# Side-chain edits in a minibinder against MraZ

The target was MraZ, a transcriptional regulator from Actinomycetes, in a sequence that may represent one domain of the protein. Its site combined a largely hydrophobic helical surface, bordered by basic residues, with neighboring strands and loops. The binder had 64 residues in three helices.

Target sequence: MTDTDPNDSERERAFVGYGTHRPKLDDKGRLTIPARFRPGLSDGVVVCGWFTNTLSVFPEREFDALVRKVRPTANLSERHMAFFRLLVSGAEVQQLDSQGRISIPVSQRNYAGLGKDCVVNGLGERLEVWDADAWDRYSAENLPVFSEMEGTSLGIEF

Starting binder sequence: SYAEIFVGMIGQNPDTWPEMLELLEEILEELREIIEENGGDEDLIEFYEIYKAMYEALKERVSS

All structures and binding outcomes described here were predicted, and none was measured. A script chose the edits, and each variant was compared with the parent sequence, meaning the best design up to that point. Residues of MraZ are marked as target residues, and all others belong to the binder.

## Trial 1. E46K and Y51L

Both edits lay in helix 3, where E46 formed a salt bridge with target K69. Y51 rested against target V70 and F83 and hydrogen-bonded to the backbone of that valine. The pair was strongly disfavored by the calculation and was discarded.

No reliable binding pose emerged. Lysine would place a positive charge beside target K69, and leucine cannot form a side-chain hydrogen bond, so either edit could have been responsible.

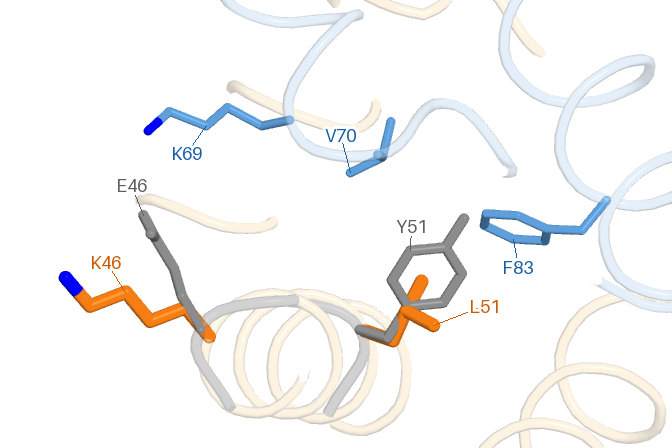
Y51L and E46K overlaid on the parent's pose near target K69, V70 and F83, with old side chains in gray, new ones in orange and target residues in blue. Only one of the repeated predictions is pictured each time, with dashes for its possible hydrogen bonds; the description keeps to bonds found in a majority of the models.

## Trial 2. Y51H

This edit replaced the same tyrosine, which lay against target V70 and F83, with histidine. The modelled interaction got stronger, and the variant became the parent sequence.

H51 retained both packing partners and exchanged the bond to the target V70 backbone for one to target H80. Helix 1 also resettled, with G8 replacing E4 as the backbone partner of target F51. A smaller ring that still offered polar atoms may have fitted this partly hydrophobic site better.

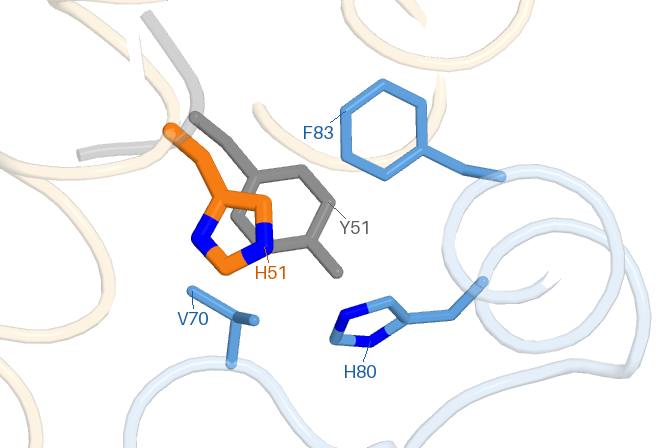
Y51H beside target V70, H80 and F83.

## Trial 3. I34V and R61I

I34, in helix 2, only grazed target N75 and L76. R61, in helix 3, lay against target F51 and hydrogen-bonded to its backbone. The calculation made little distinction between variant and parent, and neither edit was kept.

Neither new residue held a consistent target contact, and the backbone bond from G8 to target F51 was lost, although F6 and I10 gained contact with target L87. The two edited positions appeared to contribute little, unless the new packing offset their loss.

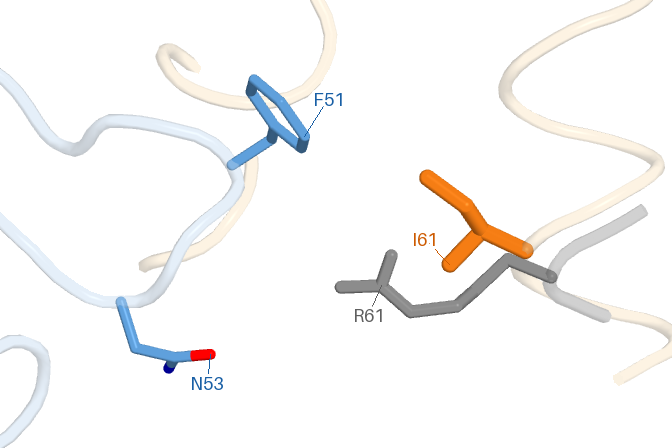
R61I beside target F51 and N53.

## Trial 4. E19D and L24M

In helix 2, E19 packed against target L86 and L24 against target F83. With these edits the modelled interaction got weaker, so the parent sequence was retained.

M24 still reached target F83, whereas the shorter D19 had no stable partner. F6 also shifted from target L66, K69 and V70 toward target F83 and L87. The lost reach at position 19 or the repacking of F6 could have accounted for the decline, which could not be assigned to one edit.

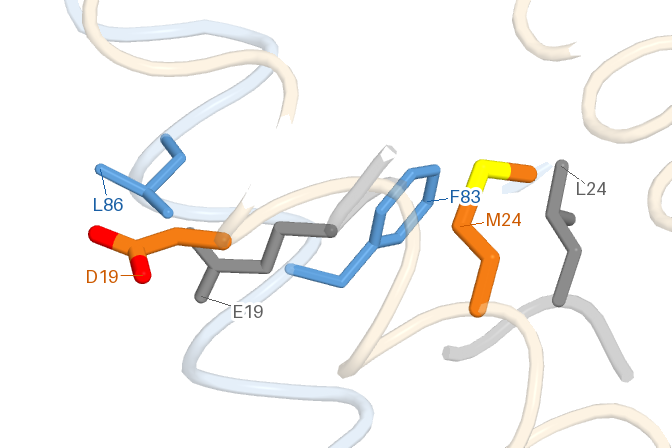
L24M and E19D beside target F83 and L86.

## Trial 5. A57I

A57, in helix 3, presented its methyl group to target F51. Replacing it with isoleucine left the modelled interaction essentially unchanged, and the edit was not carried forward.

Despite its greater size, I57 made no lasting contact with the target, and helix 1 traded some packing partners for others. Extra hydrophobic bulk apparently found nothing useful to fill here.

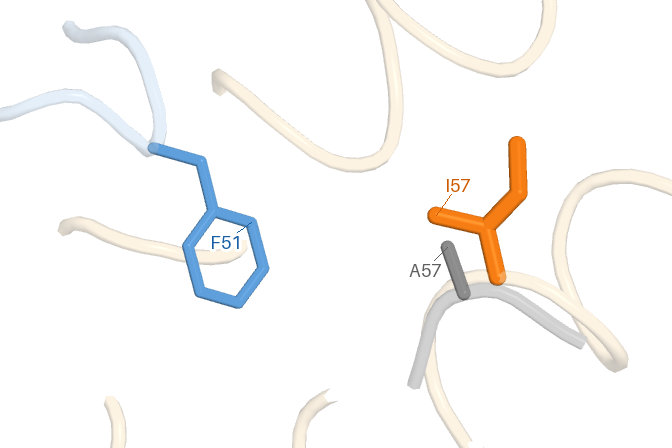
A57I beside target F51.

## Trial 6. Y2Q and E30F

Y2, at the start of helix 1, lay against target L66 and K69. E30, in helix 2, touched target L76 and hydrogen-bonded to target S77. The calculation heavily disfavored this combination, and both edits were dropped.

The variant could not be placed on the target with confidence. Phenylalanine would remove the hydrogen bond and put a large nonpolar ring against a loop, while glutamine would give up aromatic packing. This trial did not separate the two effects.

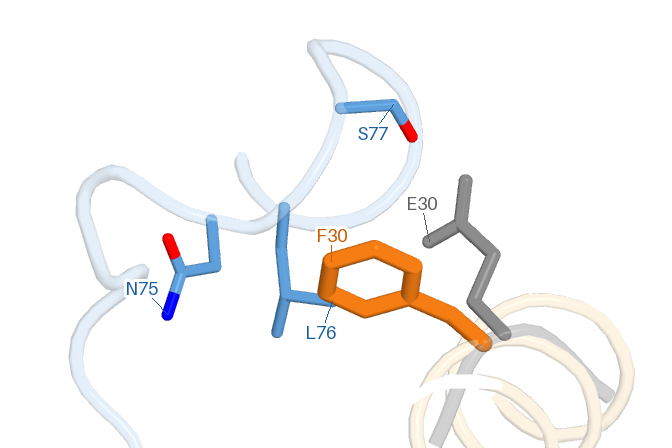
E30F overlaid on the parent's pose near target N75, L76 and S77.

## Trial 7. T16K and L31F

T16, in the loop after helix 1, contacted target L86, and L31, in helix 2, contacted target L76. The variant was favored by the calculation, and both edits entered the parent sequence.

K16 stayed against target L86, presumably through the hydrocarbon part of its side chain, while F31 now packed against target H80. Q12 also traded a hydrogen bond to the backbone of target L87 for one to that of target G49. Ring-to-ring packing at position 31 was a plausible source of the gain, though neither edit was tested alone.

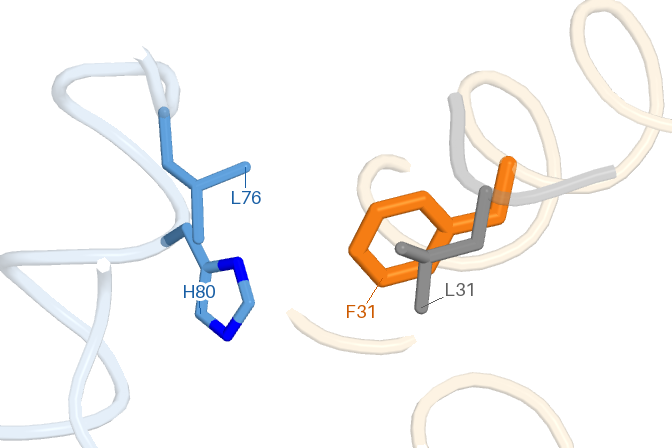
L31F beside target L76 and H80.

## Trial 8. I10M and E26W

I10, in helix 1, rested on target F51. E26, in helix 2, lay along target R79 and formed a salt bridge with it. The modelled interaction got much weaker, and the parent sequence stood.

The prediction yielded no dependable pose. Tryptophan would remove the charge pairing and add considerable bulk, which offered a likely explanation, but a contribution from the more flexible methionine could not be excluded.

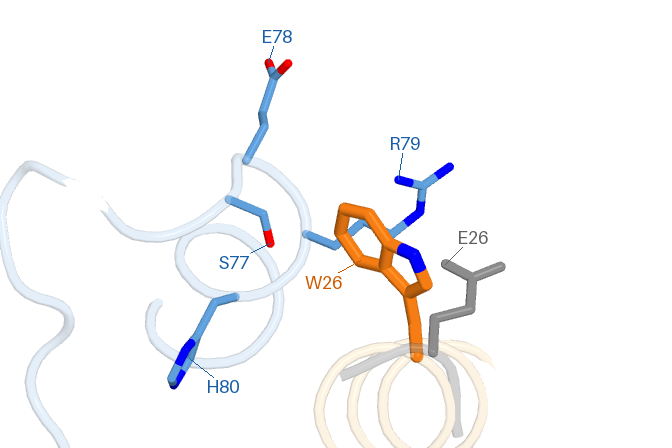
E26W overlaid on the parent's pose near target S77, E78, R79 and H80.

## Trial 9. F6G and L58N

F6, in helix 1, was seated against target L66, K69 and V70, whereas L58, in helix 3, scarcely reached target F51. These edits were disfavored by a wide margin in the calculation and were not retained.

No well-defined complex was obtained. Glycine would remove the entire ring from a hydrophobic patch and also tends to destabilize helices. Asparagine, itself a poor helix former, might separately have disturbed the binder's fold.

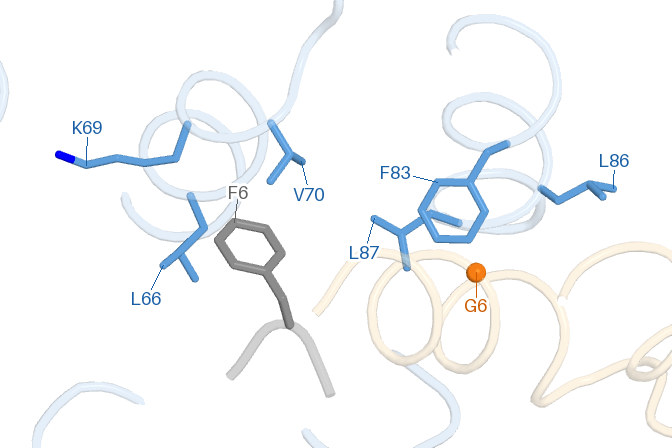
F6G overlaid on the parent's pose near target L66, K69, V70, F83, L86 and L87.

## Trial 10. F6L

Here F6, the phenylalanine against target L66, K69 and V70, was changed to leucine on its own. The modelled interaction got weaker, and phenylalanine was kept.

L6 held on to target L66 and V70 but no longer reached target K69. Among other shifts, M9 lost target W50 and Q12 lost its main-chain bond to target G49. Hydrophobic character alone seemed insufficient, and the larger ring probably helped to seat helix 1.

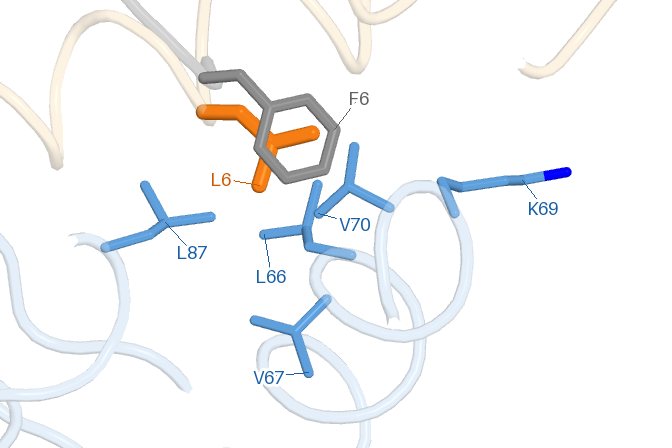
F6L beside target L66, V67, K69, V70 and L87.

## Trial 11. V7A and N13L

V7, in helix 1, packed against target F51. N13, in the following loop, hydrogen-bonded to target S89 and to the backbone of target L86. The calculation strongly disfavored the variant, which was set aside.

A7 only brushed target F51 and Y111, and L13 made marginal contact with target L86, L87 and S89. I10 also lost target F51. Leucine could not replace the amide's hydrogen bonds and alanine offered less surface for packing, so both may have loosened this end of the interface.

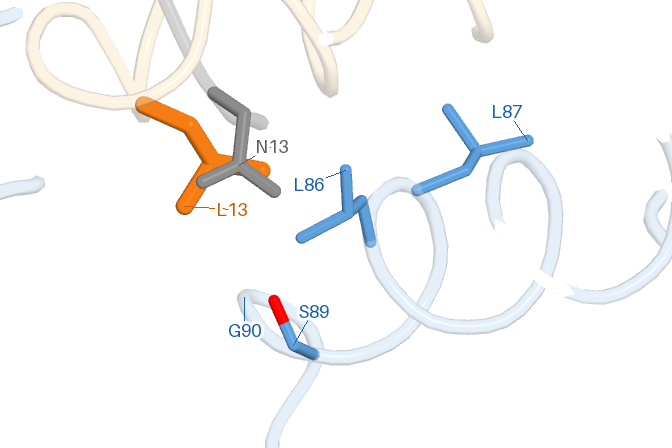
N13L beside target L86, L87, S89 and G90.

## Trial 12. L23R

L23, in helix 2, nestled among target R79, A82 and F83. With arginine in its place the modelled interaction got far weaker, and the edit was rejected.

The prediction did not settle on a trustworthy pose. As this was the only edit, the loss could be traced to position 23. Arginine would probably have forced a long, charged side chain into a nonpolar contact, next to the like charge of target R79.

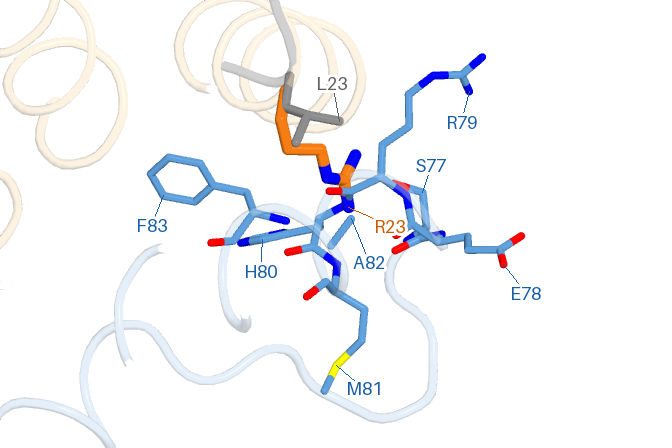
L23R overlaid on the parent's pose near target residues S77 through F83, including R79 and A82.

## Trial 13. Y2E

Y2, which lay against target L66 and K69, was changed to glutamate. The calculation neither favored nor disfavored the edit to any clear degree, and tyrosine remained in the parent sequence.

E2 lost target L66 but stayed against target K69 and formed a salt bridge with it. The charge pair may have compensated for the lost packing. This tolerance suggested, without proving, that E30F had been the more damaging edit in trial 6.

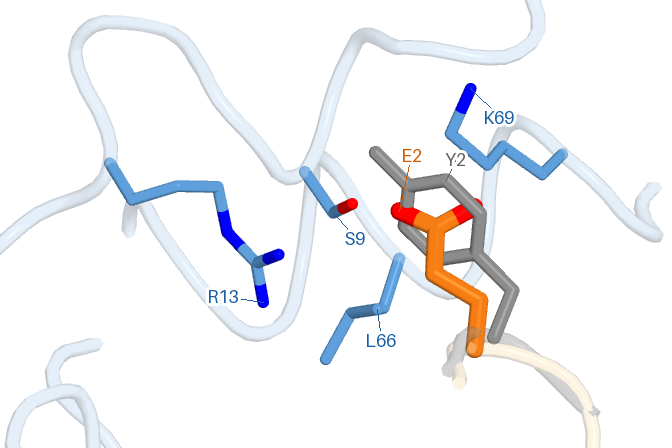
Y2E with target S9, R13, L66 and K69.

## Trial 14. V7Y and F31L

V7 contacted target F51, and F31, which this trial returned to leucine, contacted target H80. Together the edits made the modelled interaction much weaker, and neither was adopted.

Y7 still packed against target F51, but I10 lost that contact and G8 lost its backbone bond to the same residue. L31 only skimmed target L76. The tyrosine may have crowded helix 1 away from the target loop, while the reversion removed the ring contact with target H80. Their separate costs were unresolved.

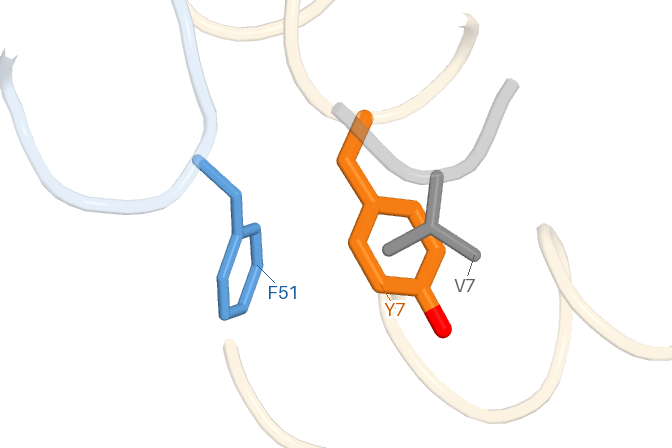
V7Y beside target F51.

## Trial 15. Q12N and F47R

Q12, at the end of helix 1, touched target C48 and hydrogen-bonded to the backbone of target G49. F47, in helix 3, packed against target V70, L76 and H80. The calculation favored this pair, and the variant became the parent sequence.

N12 preserved the glutamine's contacts, added packing against target G90 and A91, and hydrogen-bonded to the backbone of target L87. R47 kept target V70 and bonded to the backbone of target R71. E30 replaced H51 as the hydrogen-bond partner of target H80. Both new side chains appeared well suited to the target's accessible backbone groups, although neither could be credited alone.

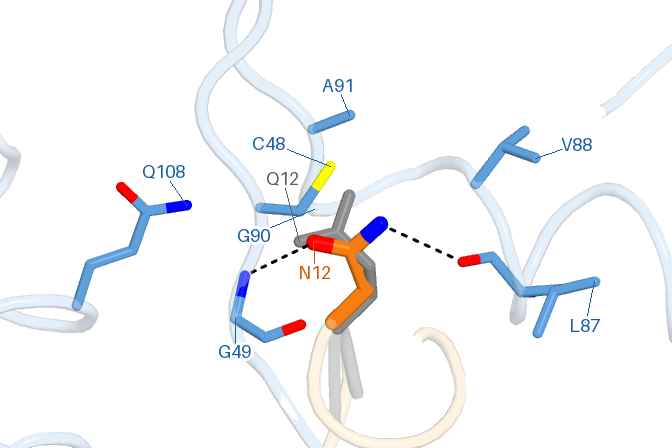
Q12N with target C48, G49, L87, V88, G90, A91 and Q108.

## Trial 16. I50L and R61K

In helix 3, I50 lay against target V70, while R61 packed against target F51 and hydrogen-bonded to its backbone and to target N53. The modelled interaction stayed about the same, and the parent sequence was retained.

L50 and K61 kept the respective packing contacts, but the hydrogen bonds at position 61 disappeared and R47 lost target V70. As in trial 3, the arginine at position 61 seemed dispensable.

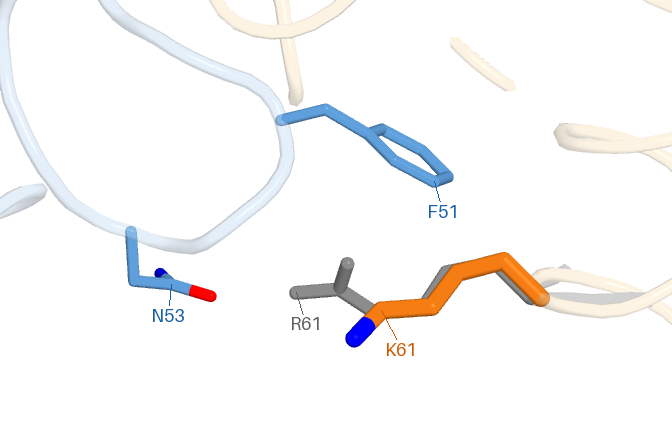
R61K beside target F51 and N53.

## Final design and predicted preferences of the site

The best design overall came from trial 15 and carried Q12N, T16K, L31F, F47R and Y51H. Its interface was predicted with confidence, and its modelled interaction was much stronger than that of the starting binder.

Final binder sequence: SYAEIFVGMIGNNPDKWPEMLELLEEILEEFREIIEENGGDEDLIERYEIHKAMYEALKERVSS

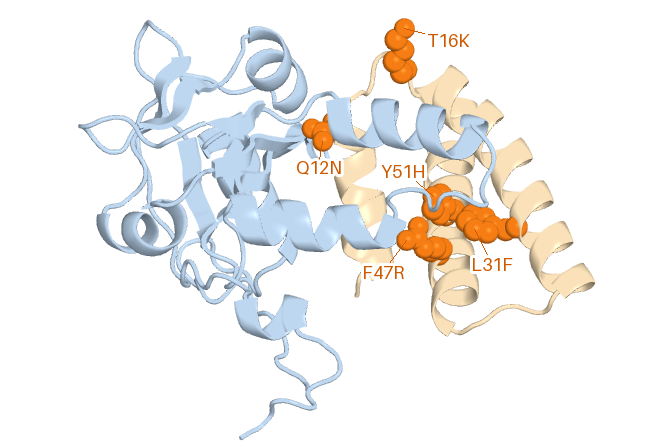
The final complex, with the target in pale blue, the binder in pale orange and side chains that differ from the start as orange spheres.

The predictions favored a hydrophobic center, with M9, M20, L23, L24, I27 and M54 covering the patch around target F83, L86 and L87. Single edits supported phenylalanine over leucine at position 6, leucine over arginine at position 23 and histidine over tyrosine at position 51.

Around this center, the evidence came from paired edits and was less direct. The favored designs placed asparagines at positions 12 and 13 and arginine at position 47 against target backbone groups, an aromatic ring at position 31 against target H80, and valine at position 7 against target F51. They also kept glutamates at positions 26, 30 and 46, facing target R79, S77 and K69, respectively. Positions 2, 34, 50, 57 and 61 tolerated the changes tried in trials 3, 5, 13 and 16 without clear gain.

The predictions argued most directly against introducing a positive charge at position 23 or shrinking the side chain at position 6. More tentatively, they disfavored removing or reversing the charges that faced target K69 and R79, and replacing the hydrogen-bonding residues at positions 13 and 30 with hydrophobic ones.